Antibody Fv variants against a YhcH/YjgK/YiaL family protein

The starting design was an antibody Fv set against a helix and the neighbouring loops of a YhcH/YjgK/YiaL family protein from Fulvivirgaceae. Every structure and effect reported here came from computer prediction, not measurement.

Target sequence: MITGNLRDIDYYRSVIPYTAEISAFVQRNELPAVGEWLQISDSLRVIRLQDYNRTSDLLETHRKNYDLHVTLKGVDVMRSCQGFDRTTQTMNYDADKDYALYAGVPDAVTKLHANEFAFILPHEPHRNEFGEEGTEKLVFKILV

Starting design: VH: QVQLQESGAEVMKPGASVKISCKATGYFFTVILLEWMKQRPGGGLEYIGEILTNGRYTYYNEKFKGKATFTADTSSNTAYMQLSSLTSEDSAVYYCARKDLDNDYWGQGTTLTVSS VL: DIELTQSPATLSVTPGDSVSLSCRASQSVSNYLHWYQQKSHEPPRLLIKYASTLQSGIPSRFSGSGSGTDFTLSINSVETEDFGMYFCGQRSTRPVTFGGGTKLEIK

A model of the two together, with the target as the first chain:
Amino acid sequence: MITGNLRDIDYYRSVIPYTAEISAFVQRNELPAVGEWLQISDSLRVIRLQDYNRTSDLLETHRKNYDLHVTLKGVDVMRSCQGFDRTTQTMNYDADKDYALYAGVPDAVTKLHANEFAFILPHEPHRNEFGEEGTEKLVFKILV
Amino acid sequence: QVQLQESGAEVMKPGASVKISCKATGYFFTVILLEWMKQRPGGGLEYIGEILTNGRYTYYNEKFKGKATFTADTSSNTAYMQLSSLTSEDSAVYYCARKDLDNDYWGQGTTLTVSS
Amino acid sequence: DIELTQSPATLSVTPGDSVSLSCRASQSVSNYLHWYQQKSHEPPRLLIKYASTLQSGIPSRFSGSGSGTDFTLSINSVETEDFGMYFCGQRSTRPVTFGGGTKLEIK
């Protein structure tokens, strides 16, 4: 997982795909409705989330997409595990929704304040822990 | 402290080319999205397109493809718009503009006069 | 391209009058409709964003309403500083487009 400030996202262009398109999108400030997906390009889509909380103790992974989480307001708290061998798969991969679920003890906590991002590789086990009240974020899905 | 500073007024002959600049300072982002607008005398606003100041993203309104060409200088956060094959229809005020989080910013405008 | 039609083209009023300016889109723009004021020899100034949200520093006599295709800018008790041009602009779909404007002038 790579974290940084949205202010400087273009410096990550060699590791995060489509930073120019993502930077242009956030700077246009024409955000989608909360809870609705917006297709930006063939390889890039985004959802706006607000006032979300952890729904389970399970960790998730993806196969088709990178995740880029961008905190707009408040603090987004995430947990992750860098060792895949410390997890046990509990659900077969769902190709329609692009996720699989794992049981395991997360060994990292990431706090993302307003204008901070986390870039997550498809195979990285992660979950939302909670957002503080009034927390709002964007989640970009970037096709591998 | 947020500012958009455009280059000065231009008087050009038909068929010439002109390059208008827009320098951005005081913005949150290190690479800035800038929009270009045209306004003819007594007319409404027309959106020409947009560019990131590192030159890695552009969008052109189809109406201005072939007329306008965007370039940028990342080190100075300056965008440029070149207008080619000038006609009297290109006589207008040209603005650079953008939103920054919760604000809306416009340059002072560059007046272009194309006369024969 | 989404066409925005503003009416009336000119609105002559006395200070203290209340007025409404109309903007109609050729297709839905949801709430991505913004209102701008422009005085002579100045760049446009944002008044209302997202159809109904008052921009910081804009007097509360300005208000916006509407969604989809029909939008209204209202000015309650026009002041002498309010005379000038008013434009609507949509940012739902690129290219960004603007209405032809309404001139608010003194009667």

Heavy and light chain residues carry the prefixes H: and L:, target residues carry none, and numbering runs sequentially along each chain. CDR-H1 stretched from the target loop at L6 and R7 to the helix bearing A24, Q27 and R28. CDR-H2 met R13, A20, A24 and R28, while CDR-H3 and the light chain gathered around Q27 to L31. Each variant was compared with the parent sequence, meaning the best design up to that point.

Variant 1 combined H:L33->W and L:R94->Y. H:L33 had lain against A24, Q27 and R28, and L:R94 near the like-charged R28. Predicted affinity decreased sharply, and the variant was dropped. No reliable pose emerged, possibly because tryptophan was too bulky to sit against the helix.

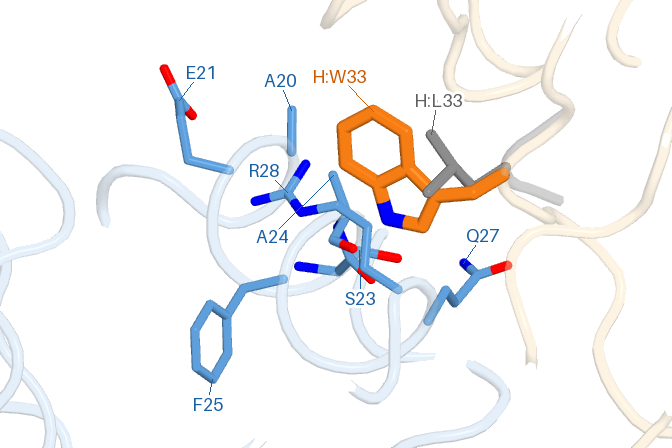
H:L33->W overlaid on the parent pose near A24, Q27 and R28, with the old side chain gray, the new one orange and target residues blue. Throughout, dashed lines are the polar contacts of just the one model drawn; the discussion ignores those that don't recur across predictions.

Variant 2 carried H:R56->D and H:D100->Q. In CDR-H2, H:R56 had rested against R13, positive against positive, while H:D100 had no lasting target contact. Computed binding went up, and this became the parent sequence. H:D56 formed a salt bridge with R13, and H:Q100 stayed off the target. Turning repulsion into attraction was the likely cause, though neither replacement was tested alone.

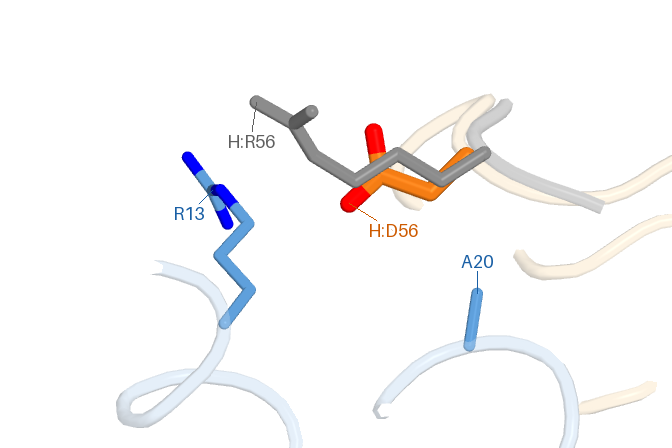
H:R56->D beside R13 and A20.

Variant 3 made H:F29->Y and H:I32->L in CDR-H1. The phenylalanine had packed against L6, V26 and Q27, and the isoleucine only grazed Q27. The pair was predicted to be neutral and was not kept. H:Y29 exchanged V26 for R7 and H:L32 still brushed Q27, so similar side chains apparently did similar jobs.

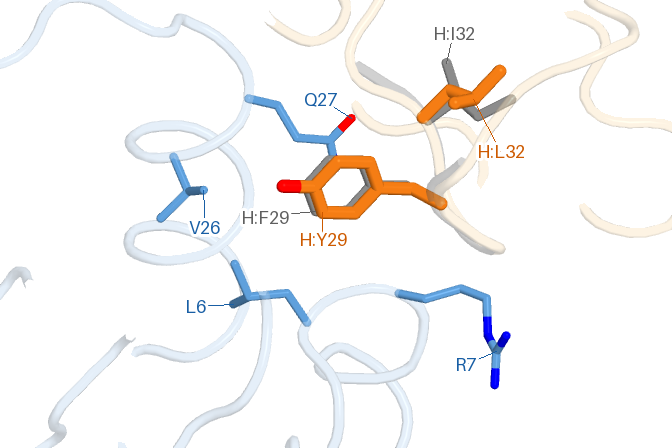
H:F29->Y and H:I32->L with L6, R7, V26 and Q27.

In variant 4, H:F28->P replaced a ring lying on R7 and N115, and H:D56->G replaced the salt bridge partner of R13. This was predicted to be strongly deleterious, leaving the parent sequence in place. The complex could not be modelled with confidence. Losing either the packing or the charge pair could have been responsible.

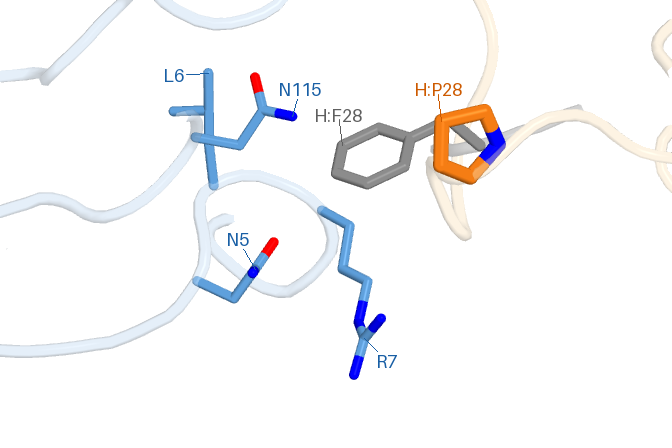
H:F28->P near N5, L6, R7 and N115.

Variant 5 paired H:T30->I with H:L33->I. H:T30 had hydrogen bonded to D8 and the R7 backbone, and H:L33 had covered A24 and Q27. Computed binding went down steeply, so neither was retained. There was no dependable pose. Isoleucine lacks threonine's hydroxyl and branches closer to the backbone than leucine, and either difference may have mattered.

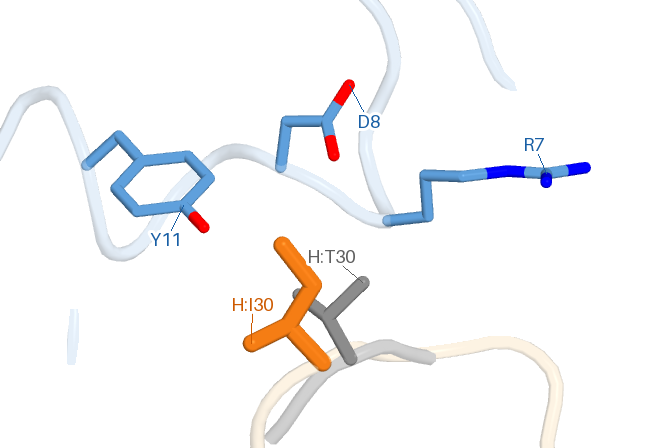
H:T30->I near R7, D8 and Y11.

Variant 6 brought together H:F29->Y, H:L34->M and L:Y50->S. H:F29 had touched L6, V26 and Q27, H:L34 had no steady contact, and L:Y50 had hydrogen bonded to the N29 backbone. Predicted affinity increased, and all three were carried forward. H:Y29 packed on L6 and Q27, while H:M34 and L:S50 stayed clear of the target. L:K49 took over the N29 bond and L:H34 bonded to E30, although L:R91 lost its salt bridge to E30. The small serine perhaps let its neighbours approach, but its contribution was not isolated.

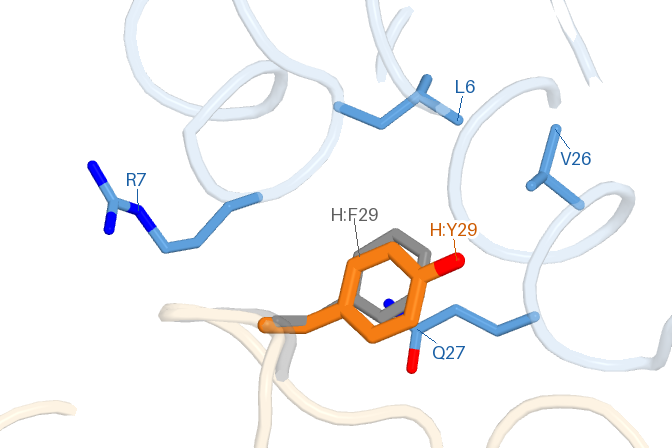
H:F29->Y among L6, R7, V26 and Q27.

Variant 7 contained H:F28->S, H:Y29->F and H:L52->F. The old residues had packed, respectively, on R7 and N115, on L6 and Q27, and on A20. The set was predicted to be very harmful and was discarded. Its pose was uncertain. Since H:F29 had served in earlier parents, the lost ring at H:28 or crowding near A20 seemed likelier causes.

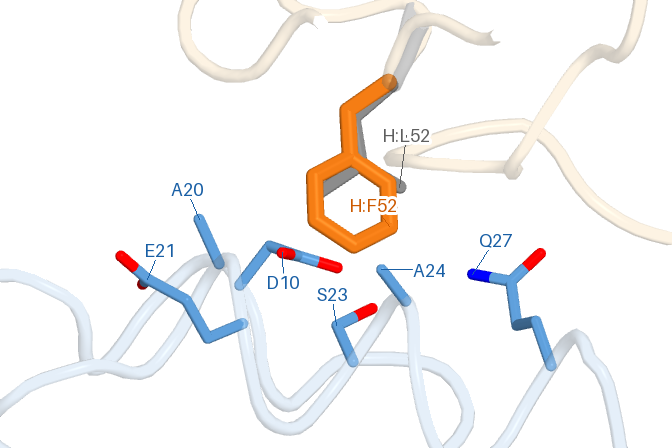
H:L52->F overlaid on the parent pose near A20, E21, S23 and A24.

Variant 8 introduced H:F28->W, H:L33->F and L:R94->G, at the contacts with R7 and N115, with A24 and Q27, and with the like-charged R28. A large decrease in predicted affinity ruled it out. H:W28 barely reached R7, H:F33 lay on A24, Q27 and R28, and L:G94 made no contact. Weaker packing at H:28 may have outweighed any relief of repulsion.

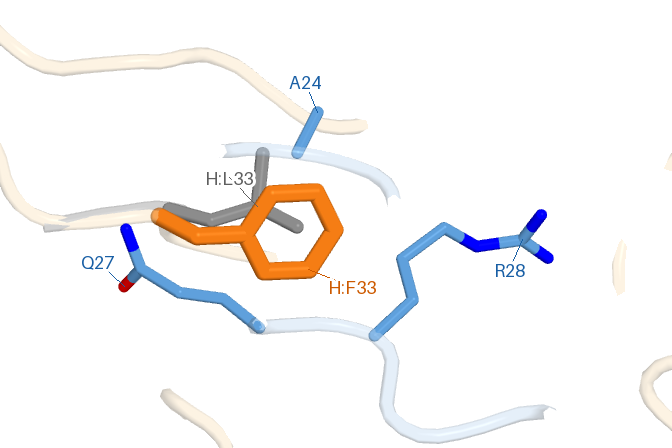
H:L33->F against A24, Q27 and R28.

Variant 9 joined H:I32->L to L:P95->T. H:I32 had skimmed Q27, and L:P95 in CDR-L3 had no regular target contact. The combination was predicted to be beneficial and became the parent sequence. Neither position gained a contact, but L:R91 recovered its salt bridge with E30. Replacing the proline may have let CDR-L3 settle differently, though the two effects were not separated.

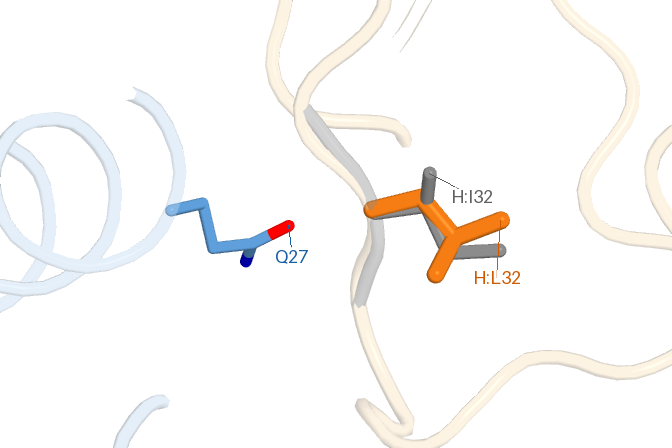
H:I32->L next to Q27.

Variant 10 made H:L33->D and H:L101->I. H:L33 had packed on A24, Q27 and R28, and the H:L101 backbone in CDR-H3 had bonded to N29. Computed binding went far down, and the parent sequence stood. No convincing pose was found. Burying a carboxylate against the helix was plausibly costly, even with R28 nearby.

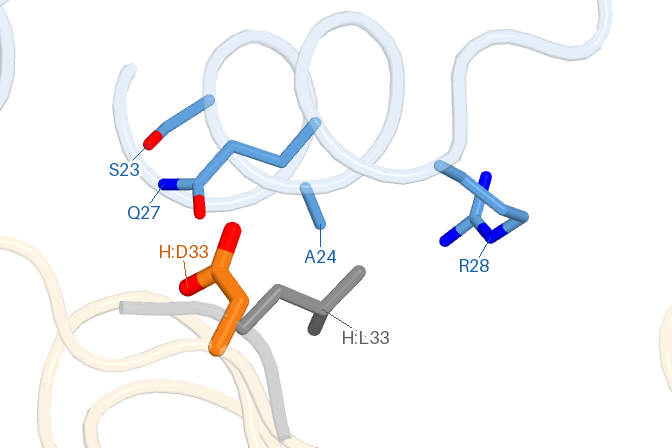
H:L33->D overlaid on the parent pose near S23, A24, Q27 and R28.

Variant 11 combined H:F28->T, H:V31->S and L:R94->E. H:F28 had covered R7 and N115, H:V31 had leaned on D10, and L:R94 had sat near R28. These were predicted to be harmful and were not adopted. H:S31 hydrogen bonded to D10, but H:T28 hardly touched R7 and L:E94 formed no salt bridge with R28. The new polar contacts apparently did not make up for the lost packing.

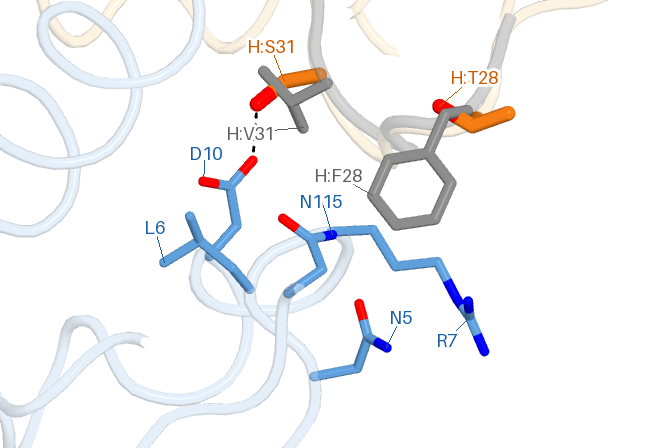
H:V31->S and H:F28->T with R7, D10 and N115.

In variant 12, H:E50->D shortened the salt bridge partner of R28, and H:R98->Y replaced a hydrogen bond donor to Q27. Predicted affinity was essentially unchanged, so the parent sequence remained. Both interactions vanished, along with the H:Y57 bond to R28 and the H:K99 salt bridge to E30. Either these mattered little, or new packing by H:Y57 on A20 and E21 and by H:Y29 on R7 compensated.

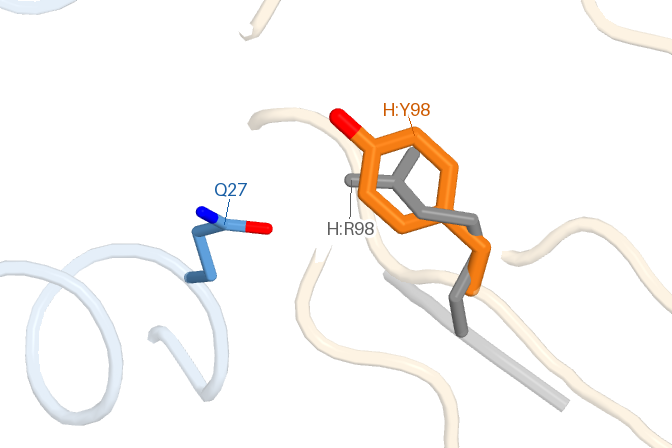
H:R98->Y beside Q27.

Variant 13 carried H:F28->Y and H:L33->T, at the contacts with R7 and N115 and with A24, Q27 and R28. The pair was predicted to be highly deleterious and was set aside. H:Y28 kept its packing and bonded to N5, while H:T33 bonded to Q27 but no longer reached R28. H:D56 also came near the like-charged D10. That repulsion or a poorer fit at H:33 may have contributed, but the contacts did not explain so large a loss.

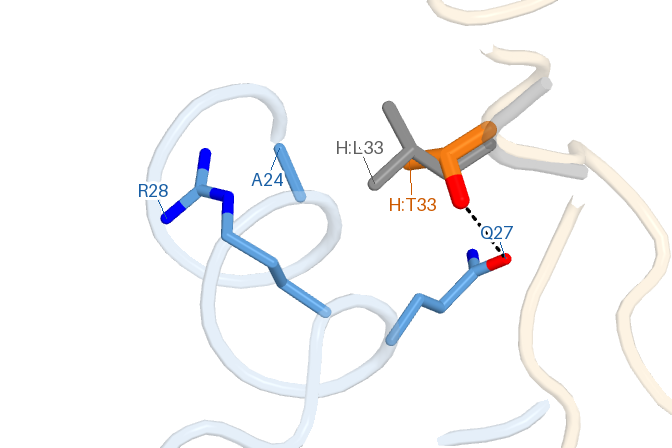
H:L33->T against A24, Q27 and R28.

Variant 14 made H:Y29->A and H:T30->S. The tyrosine had rested on L6 and Q27, and the threonine had bonded to the R7 backbone. Computed binding went down heavily, and both were rejected. H:S30 preserved those bonds, but H:A29 touched only R7, and H:F28 came away from R7 and N115. The ring at H:29 probably helped seat this stretch of CDR-H1.

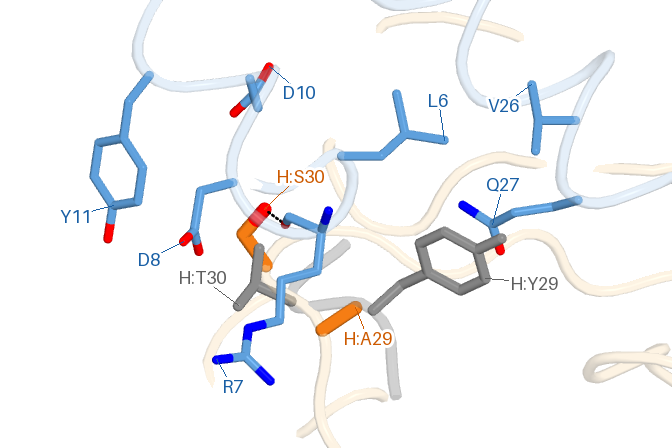
H:T30->S and H:Y29->A with L6, R7, D8, V26 and Q27.

Variant 15 paired H:L32->S with L:Y32->R. H:L32 had brushed Q27, while L:Y32 in CDR-L1 had packed on E30 and L31 and bonded to the L31 backbone. Predicted affinity decreased, and the variant was not kept. H:S32 remained peripheral, and L:R32 kept the hydrogen bond but neither packed nor formed a salt bridge with E30. A flat ring seemed to suit this loop better, though the serine could share the blame.

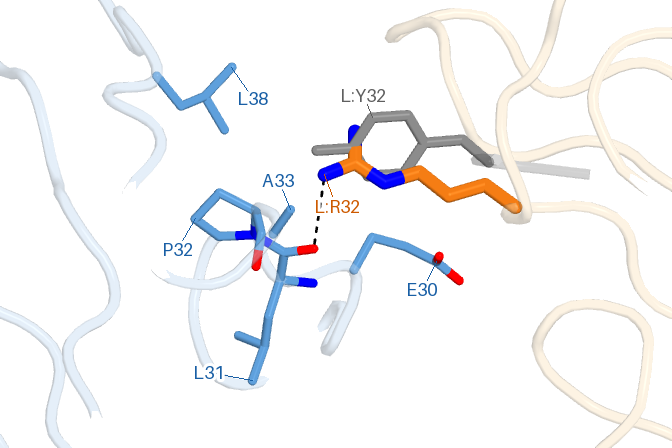
L:Y32->R near E30, L31 and P32.

Variant 16 introduced H:L32->D and H:N54->T, whose old side chains had only grazed Q27, and D10 and R13, respectively. The result was predicted to be severely harmful, and the parent sequence stayed. Both new residues remained marginal, yet H:F28 lost R7 and H:R98 lost Q27. The effect was presumably indirect, perhaps a charge at H:32 unsettling CDR-H1.

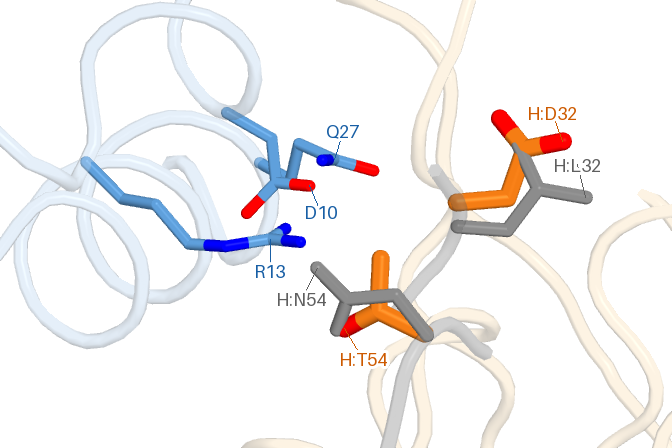
H:N54->T and H:L32->D with D10, R13 and Q27.

Variant 17 comprised H:Y29->F, H:L32->I and L:V96->P. H:Y29 had packed on L6 and Q27, H:L32 had skimmed Q27, and L:V96 had no stable contact. Computed binding went down, so none was adopted. H:F29 added R7 and V26, the other two gained nothing, and H:R98 lost its Q27 bond. These contacts gave no clear explanation, though proline may have strained CDR-L3.

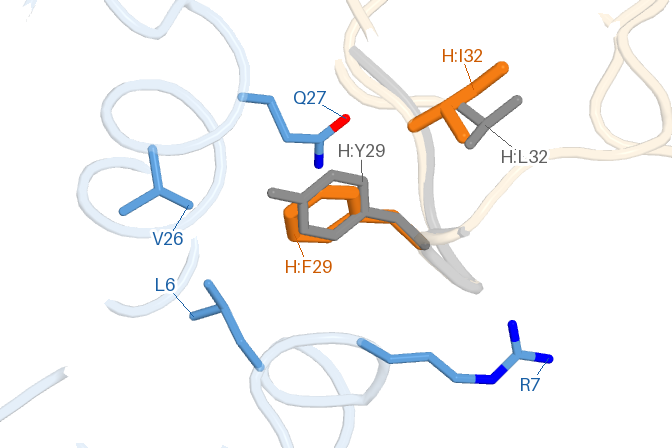
H:Y29->F and H:L32->I with L6, R7, V26 and Q27.

The best design overall was variant 9, with a confidently modelled interface and far higher predicted affinity than the start. It carried H:F29->Y, H:I32->L, H:L34->M, H:R56->D, H:D100->Q, L:Y50->S and L:P95->T.

Final design: VH: QVQLQESGAEVMKPGASVKISCKATGYFYTVLLMEWMKQRPGGGLEYIGEILTNGDYTYYNEKFKGKATFTADTSSNTAYMQLSSLTSEDSAVYYCARKQLDNDYWGQGTTLTVSS VL: DIELTQSPATLSVTPGDSVSLSCRASQSVSNYLHWYQQKSHEPPRLLIKSASTLQSGIPSRFSGSGSGTDFTLSINSVETEDFGMYFCGQRSTRTVTFGGGTKLEIK

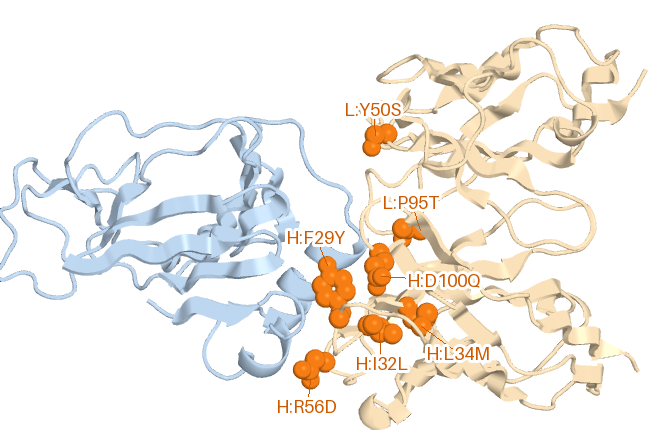
The whole final complex, with the target pale blue, the binder pale orange and side chains that differ from the start as orange spheres.

The predictions favored a binder anchored through CDR-H1: phenylalanine at H:28 over R7 and N115, an aromatic ring at H:29 on L6 and Q27, a hydroxyl at H:30 for the R7 backbone, and leucine at H:33 on the helix. They also favored a hydrophobic residue at H:32, an acid at H:56 facing R13, tyrosine at L:32, and polar or basic partners around N29 and E30. The H:E50 and H:R98 interactions appeared replaceable. Every variant that altered H:F28 or H:L33 had lower predicted affinity, although always with other replacements present. On that evidence, the changes to avoid were resizing those two side chains, removing the ring at H:29, and trading close packing for extra hydrogen bonds.